# Substitutions in a minibinder against a cyanobacterial FkbM methyltransferase domain protein

Target, methyltransferase FkbM domain-containing protein from Cyanophyceae: MVAMATKELVRKILPPSIVIHLMAAMNCYSGEPELKLLKFLVEPTKNSIDIGANKGVYTHFLSQLSRHVFAYEPNPELAKFLVQAVRSNVSVYPIALSDTEGQAILSIPIVDNFVYDQLGTLENNPAPVEPTRSETYKVPLERLDDRGHTNVGFIKIDVEGHEEAVIDGAIDLLTRQHPNLVIEIEQKHHPNKDISEIFSKILALGYEGFFLLDNKLRSLNEFSPEKHQDLRNYRGLSSLGKTYVCNFIFKPKLA

Starting binder: MTPEEQEAKEQAKASIERAREEARKGGPNAPLKLEILDELEEAVDEDDPDSIKFFMLNLKETANR

Predicted starting complex, target first:
């Protein structure tokens, strides 16, 4: 709570470009061990795509490692922040990627006088906490394959339950350009399906899967939601040393 | 550790050192290749086959660039 209030005050006072740098540094030290692997996943002469860019932590690091970064963030307030915060080799699109084109309703729950923007959803899933109200936005819906991206070496996907639709809209890119992938997938966003079905779809495209457990790489076949995504094992600071695994790394098998 | 396991580990590390010698000859990917080879050696020392698989894919990827 105090750390969240401090972050909110800093965002109000400092330029967005400095806020994104501070948030990226904090996440590098405290929250996303997969960030240290980006130097092995990103090719400097190729483009990267950040799908569900949020407050731009991945966008920030990708912009330092890639020729160009294409950031997709359907929340228009976060997209406005990103446009002001990012380097000149980043393009920001307030677009929801999916398996079809059109428009979608984005609902953002508001909890305890904060905008709960990291929990925005496209799948009409219930809010994960006790929101007092929600803001809604009508946003463009497009397929990644219709965006005409070339020379793509890396894609981050973090869309809170919409991952399969994003992948279905990107089959041509994935099978022709073979980017490395980091995908955030949580069983809690898929209440009536096994996320192994999403893994199987990606593996069928010619990928090998991995995840980090206690800062060690493990093959995806060792993953179990019961062991690695049980929320009873993730208790904020009190669960230091226990890993809640939500990021999965995919590398193409091809030569 | 059995003698067979010790020999296999030593052979893997010798192969890594030969790859380091090739990478030290230079090229645009030399620094990255050396980092990957360091990670591979650590994975071999720790008997960590998943890390070996991951970094072998990385090494193959850099050869295809």
């Amino acid at each position: 709570m105090v750390a969240m209030a401090t972050k909110e005050l800093v965002r109000k006072i400092l330029p967005p470009s400095i806020v994104i740098h501070l948030m990226a540094a904090m996440n590098c030290y405290s929250g996303e061990p997969e960030l240290k692997l980006l130097k092995f996943l990103v090719e400097p002469t190729k483009n990267s795509i950040d799908i569900g860019a949020n407050k731009g932590v991945y966008t920030h690091f990708l912009s330092q490692l890639s020729r160009h970064v294409f950031a997709y963030e359907p929340n228009p307030e976060l997209a406005k922040f990103l446009v002001q915060a990012v380097r000149s080799n980043v393009s920001v699109y307030p677009i929801a990627l999916s398996d079809t084109e059109g428009q979608a309703i984005l609902s953002i729950p508001i909890v305890d006088n904060f905008v709960y923007d990291q929990l925005g959803t496209l799948e009409n899933n219930p809010a994960p906490v006790e929101p007092t109200r929600s803001e809604t936005y009508k946003v463009p819906l497009e397929r990644l394959d219709d965006r005409g991206h070339t020379n793509v070496g890396f894609i981050k996907i973090d869309v809170e339950g919409h991952e399969e639709a994003v992948i279905d809209g990107a089959i041509d890119l994935l099978t022709r350009q073979h980017p490395n992938l980091v995908i955030e997938i949580e069983q809690k966003h898929h209440p009536n399906k096994d996320i192994s079905e999403i893994f199987s779809k990606i593996l069928a495209l010619g990928y090998e899967g991995f995840f980090l457990l206690d800062n060690k790489l493990r093959s995806l076949n060792e993953f179990s939601p019961e062991k690695h995504q049980d929320l009873r094992n993730y208790r904020g600071l009190s669960s230091l040393g226990k890993t809640y695994v939500c990021n999965f790394i995919f590398k193409p098998k091809l030569a | 550790m059995t003698p067979e396991e010790q020999e296999a580990k030593e052979q893997a590390k010798a192969s890594i050192e030969r790859a380091r010698e090739e990478a030290r000859k230079g090229g645009p990917n030399a620094p990255l290749k050396l980092e990957i080879l360091d990670e591979l050696e650590e994975a071999v020392d720790e008997d960590d086959p998943d890390s070996i698989k991951f970094f072998m894919l990385n090494l193959k990827e850099t050869a295809n660039r």

All structures and outcomes below are computed predictions, with no experiments behind them.

## Trial 1: F55I

F55I was predicted to be very harmful relative to the starting binder, the first template. In helix 3, binder Phe55 had rested against target Phe40 and Leu217, whereas the variant could not be placed reliably. A shorter, β-branched side chain probably could not span this hydrophobic patch.

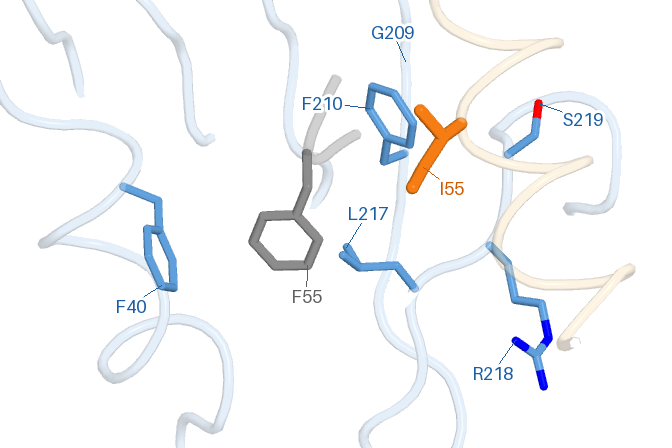
F55I overlaid on the template's pose near target Phe40 and Leu217, with the old side chain gray, the new one orange and target residues blue. In every panel, a dashed line is a polar contact in that particular model; the text counts only contacts that most of the models share.

## Trial 2: A8E/F55W

A8E/F55W was predicted to be helpful and became the template. Binder Trp55 kept target Phe40 and Leu217 and also reached target Leu37, although binder Asn58 lost its hydrogen bond to target Lys251. Position 8, in helix 1, made no lasting contact either way. The larger ring was the likelier cause, but was not tested alone.

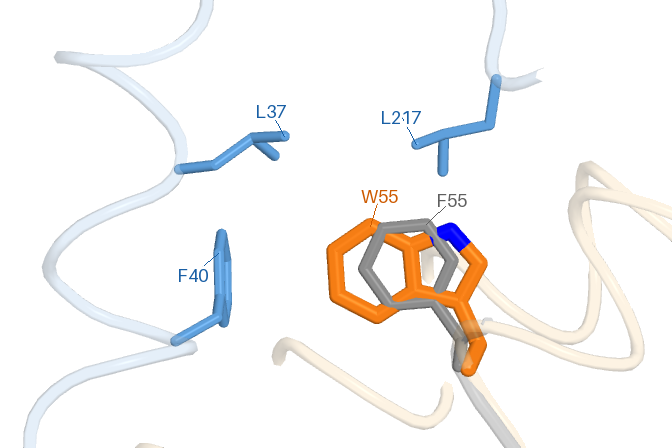
F55W with target Leu37, Phe40 and Leu217.

## Trial 3: F54Y/L57R

The prediction for F54Y/L57R was very harmful, with no dependable binding pose. Binder Phe54 had nestled among target Leu41, Phe210, Leu217 and Lys251, and binder Leu57 had lain against target Glu208, Phe210, Lys251 and Lys253. The added hydroxyl may have suited the nonpolar site poorly, or the lysines may have repelled arginine.

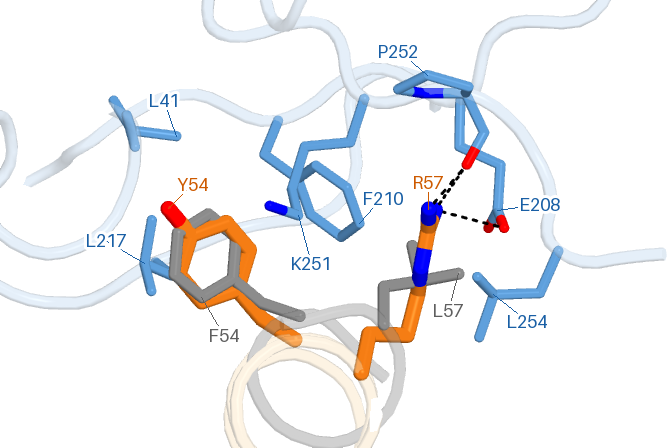
F54Y/L57R with target Leu41, Glu208, Phe210, Leu217 and Lys251.

## Trial 4: S51L

S51L was also predicted to be very harmful. Binder Ser51, in helix 3, had only grazed target Leu217, and the variant's placement was uncertain. Leucine may have been too bulky for the gap.

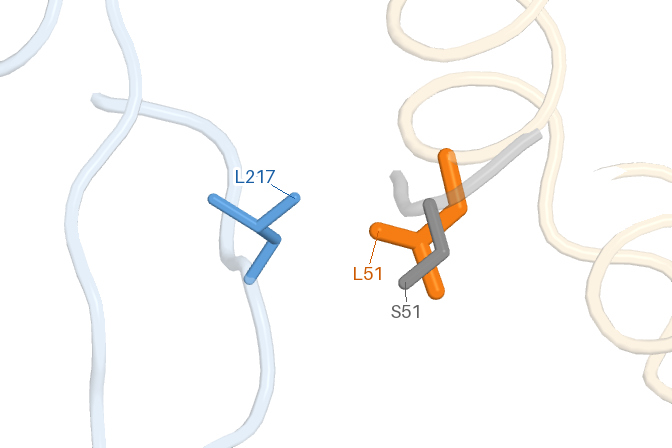
S51L beside target Leu217.

## Trial 5: N58T/E61Q

Predicted to be helpful, N58T/E61Q was carried forward. Binder Thr58 stayed against target Phe40 but hydrogen-bonded to target Lys251 instead of the Phe40 backbone. Binder Gln61 kept the hydrogen bond to target Asn180 and replaced the salt bridge to Lys251 with a hydrogen bond. Neutral polar groups thus appeared to suit this lysine, though neither substitution could be credited alone.

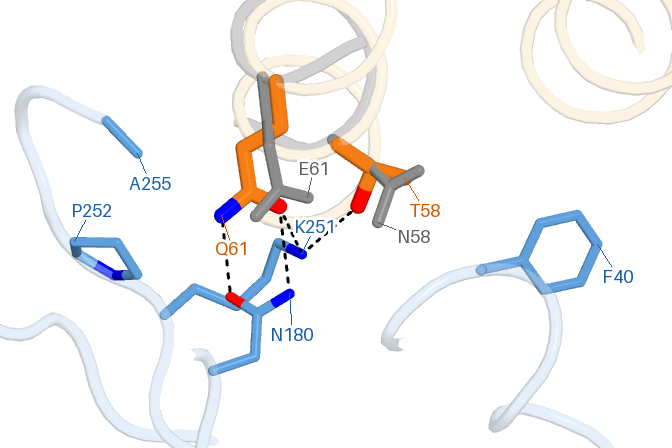
N58T/E61Q with target Phe40, Asn180 and Lys251.

## Trial 6: K33L

K33L was predicted to be very harmful. Binder position 33, in helix 2, had no persistent target contact before or after, so the contacts did not explain the result.

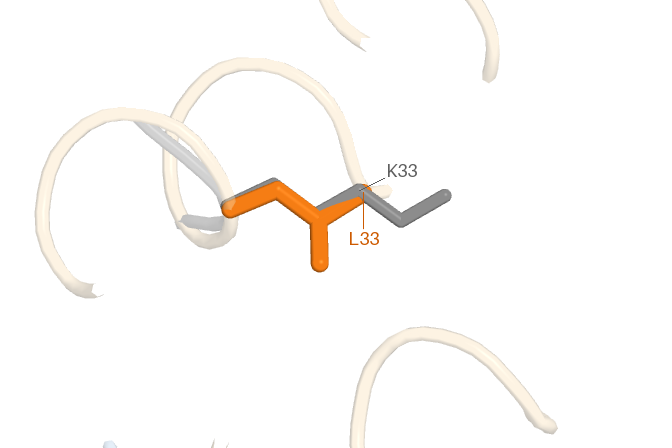
K33L, with no target residue near enough to show.

## Trial 7: L32E/F54L

L32E/F54L, predicted to be very harmful, left the binder without a credible pose. Binder Leu32 had covered target Phe40 from helix 2, and binder Phe54 had filled the site formed by target Leu41, Phe210, Leu217, Ile249 and Lys251. A charge beside Phe40, an underfilled site, or both could have been responsible.

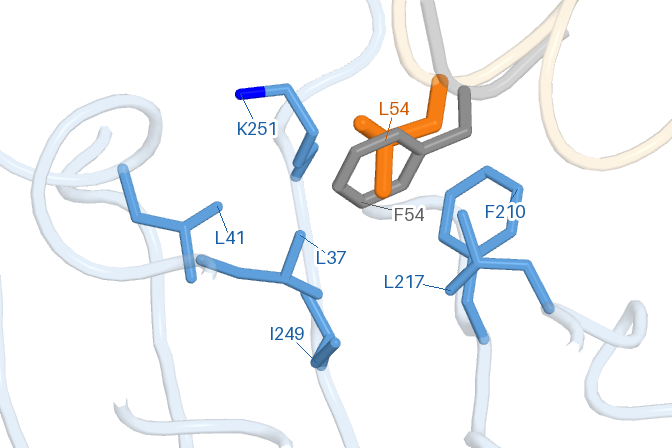
F54L with target Leu41, Phe210, Leu217, Ile249 and Lys251.

## Trial 8: F54K/T58V

F54K/T58V was likewise predicted to be very harmful, and its pose was unreliable. Lysine put a positive charge where binder Phe54 had met hydrophobic residues and target Lys251. Valine lacked the hydroxyl through which binder Thr58 had bonded to that lysine. The two effects were not separated.

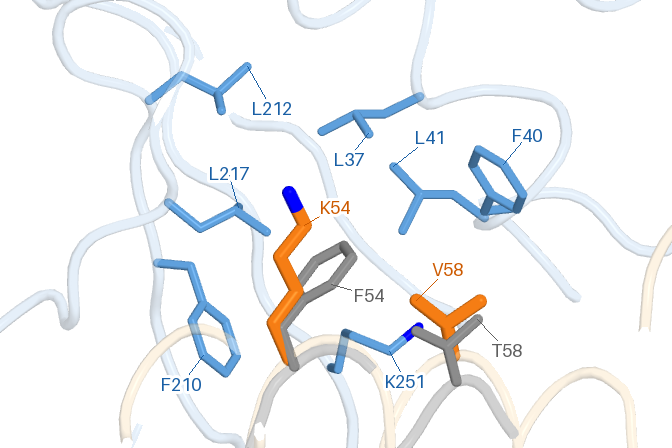
F54K/T58V overlaid on the template's pose near target Phe40, Phe210, Leu217 and Lys251.

## Trial 9: F54D

On its own, F54D was predicted to be very harmful. No trustworthy pose remained, which isolated the importance of binder Phe54. Despite nearby target Lys251, a short, charged aspartate probably could not replace the ring's hydrophobic contact with target Leu41, Phe210, Leu217 and Ile249.

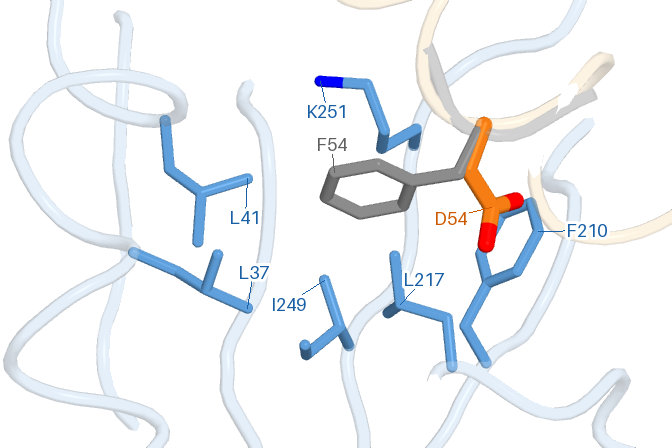
F54D overlaid on the template's pose near target Leu41, Phe210, Leu217 and Ile249.

## Trial 10: L37A

L37A was predicted to be helpful and entered the template. Binder position 37, in helix 2, had no stable target contact in either form. Elsewhere, binder Lys53 lost its salt bridge to target Glu208, and binder Thr58 lost contact with target Phe40. These changes did not account for the gain.

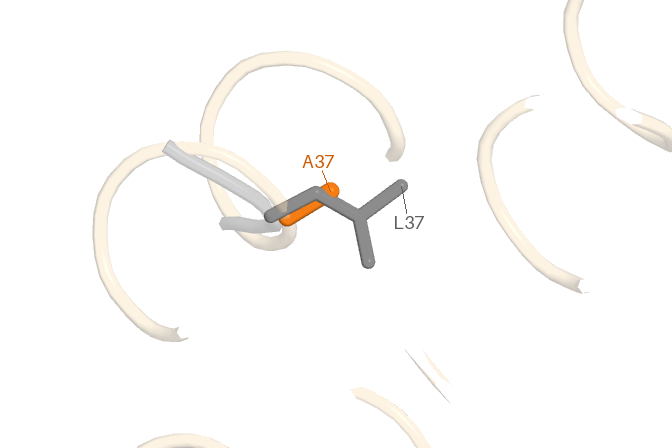
L37A, with no target residue near enough to show.

## Trial 11: D50L

The prediction for D50L was harmful. Binder Asp50, early in helix 3, had touched target Arg218 and Ser219 and hydrogen-bonded to the Ser219 backbone, despite the like charge of target Glu222 nearby. Leucine added contacts with target Phe210 and Leu217 but gave up that bond.

The contacts lost in trial 10 returned, but binder Lys53 left target Phe210, and binder Phe54 left target Leu41 and Ile249. The missing hydrogen bond and poorer seating of Phe54 apparently outweighed the gains.

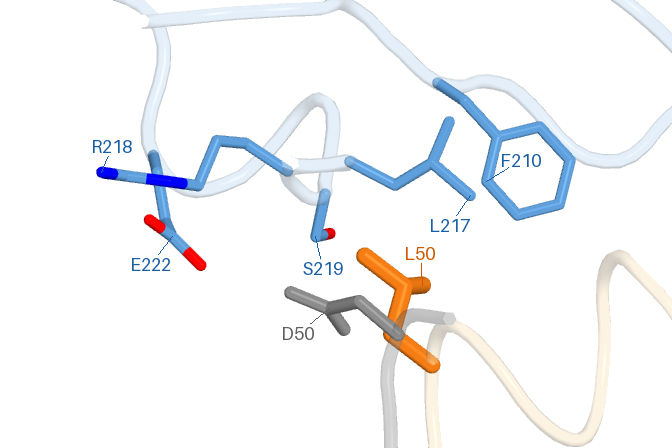
D50L with target Phe210, Leu217, Arg218, Ser219 and Glu222.

## Trial 12: F54V/L57I

F54V/L57I was predicted to be very harmful. Binder Val54 retained only target Phe210 and Leu217, while binder Ile57 kept target Lys251 but traded Glu208 and Phe210 for Leu254. Binder Trp55 also lost target Leu37. New contacts from binder Lys53 to target Glu208 and binder Lys60 to target Leu254 did not compensate. The β-branched pair probably filled the hydrophobic surface poorly.

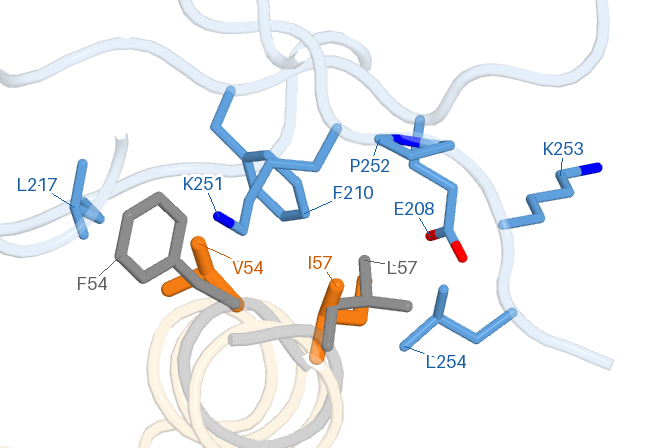
F54V/L57I with target Phe210, Leu217, Lys251 and Leu254.

## Trial 13: W55I/L57V

W55I/L57V, too, was predicted to be very harmful. Binder Ile55 lost target Leu37, Phe40 and Leu217, consistent with trial 1, and binder Val57 shifted from target Glu208 and Phe210 toward Leu254. Binder Leu32 and Glu35 left target Phe40, and binder Gln61 lost its bond to target Lys251. Peripheral gains by binder Glu35, Glu39 and Lys53 apparently could not replace this packing.

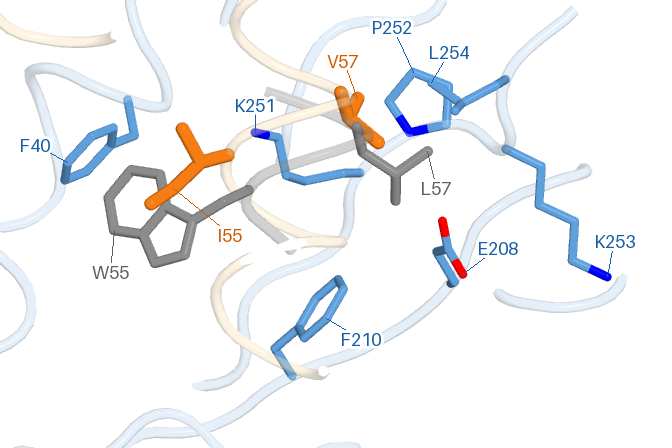
W55I/L57V with target Phe40, Phe210, Lys251 and Leu254.

## Trial 14: S51A/K60N

S51A/K60N was predicted to be harmless but brought no gain, so the template was kept. Binder Ala51 brushed target Leu217 as serine had, and binder Asn60 lost lysine's marginal contact with target Leu254. Neither original side chain seemed to contribute much.

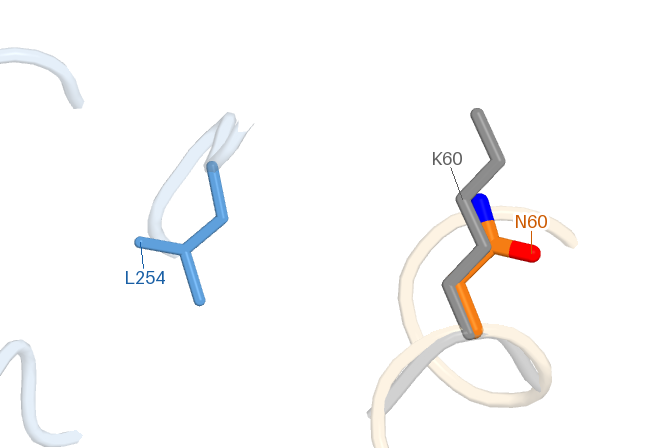
K60N beside target Leu254.

## Trial 15: S51V/F54Y

Together, S51V/F54Y were predicted to be harmful. Binder Val51 made firmer contact with target Leu217, but binder Tyr54 lost target Leu41 and Ile249, and binder Asp50 lost target Arg218. Either the hydroxyl or the added bulk at position 51 may have kept the ring from seating fully.

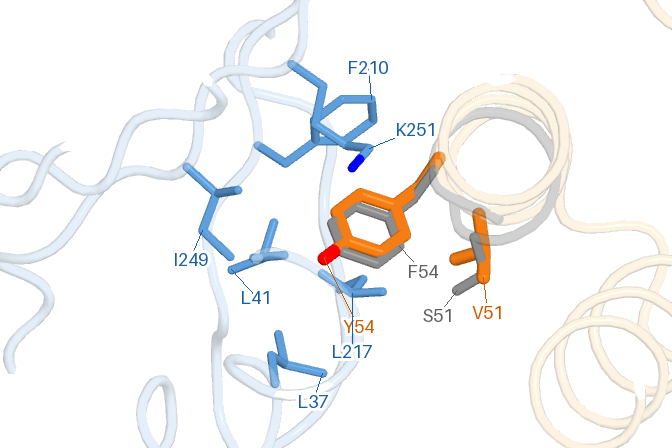
S51V/F54Y with target Leu41, Phe210, Leu217 and Ile249.

## Trial 16: E35D/Q61H

E35D/Q61H was predicted to be harmless, with no net change, and was not adopted. In helix 2, binder Asp35 preserved the salt bridge to target Lys39 and the contact with target Phe40. Binder His61 gave up hydrogen bonds to target Asn180 and Lys251 and contact with Leu254. It instead lay against target Lys251, Pro252 and Ala255 and bonded to the Pro252 backbone, apparently an even exchange.

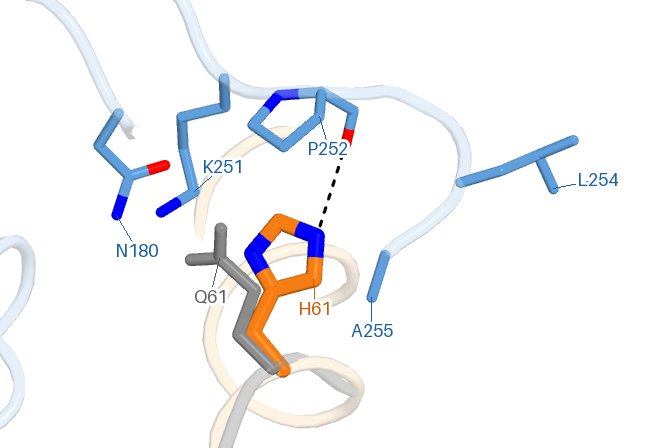
Q61H with target Asn180, Lys251, Pro252 and Ala255.

## Trial 17: S51A

S51A alone was predicted to be harmless, and the template stayed unchanged. Binder position 51 still only skimmed target Leu217, suggesting that small size mattered more than the hydroxyl.

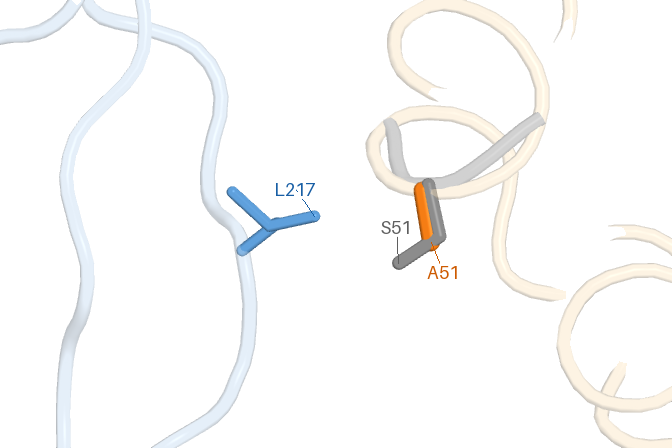
S51A beside target Leu217.

## Final design and target preferences

The best design came from trial 10 and carried A8E/L37A/F55W/N58T/E61Q. It was predicted to be far better than the starting binder, with a confidently modelled interface.

Final binder: MTPEEQEEKEQAKASIERAREEARKGGPNAPLKLEIADELEEAVDEDDPDSIKFWMLTLKQTANR

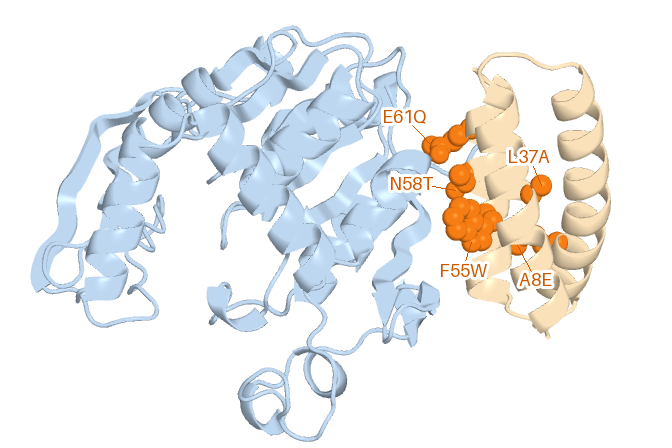
The final complex, with the target pale blue, the binder pale orange and side chains that differ from the start as orange spheres.

The predictions favored an aromatic core on binder helix 3: phenylalanine at 54 among target Leu41, Phe210, Leu217, Ile249 and Lys251, and tryptophan at 55 across target Leu37, Phe40 and Leu217. The flanking binder Leu57, against target Phe210, and Leu32, against target Phe40, were best kept, although neither was replaced alone.

Around this core, the predictions favored binder Asp50 bonded to the target Ser219 backbone, a small residue at 51, neutral polar residues at 58 and 61 near target Lys251, and an acidic residue at 35 opposite target Lys39. They disfavored every variant that replaced binder Phe54, as well as isoleucine at 55 and leucine at 33, 50 or 51. Added hydrophobic contact at the rim was not favored when it came with a less well seated Phe54.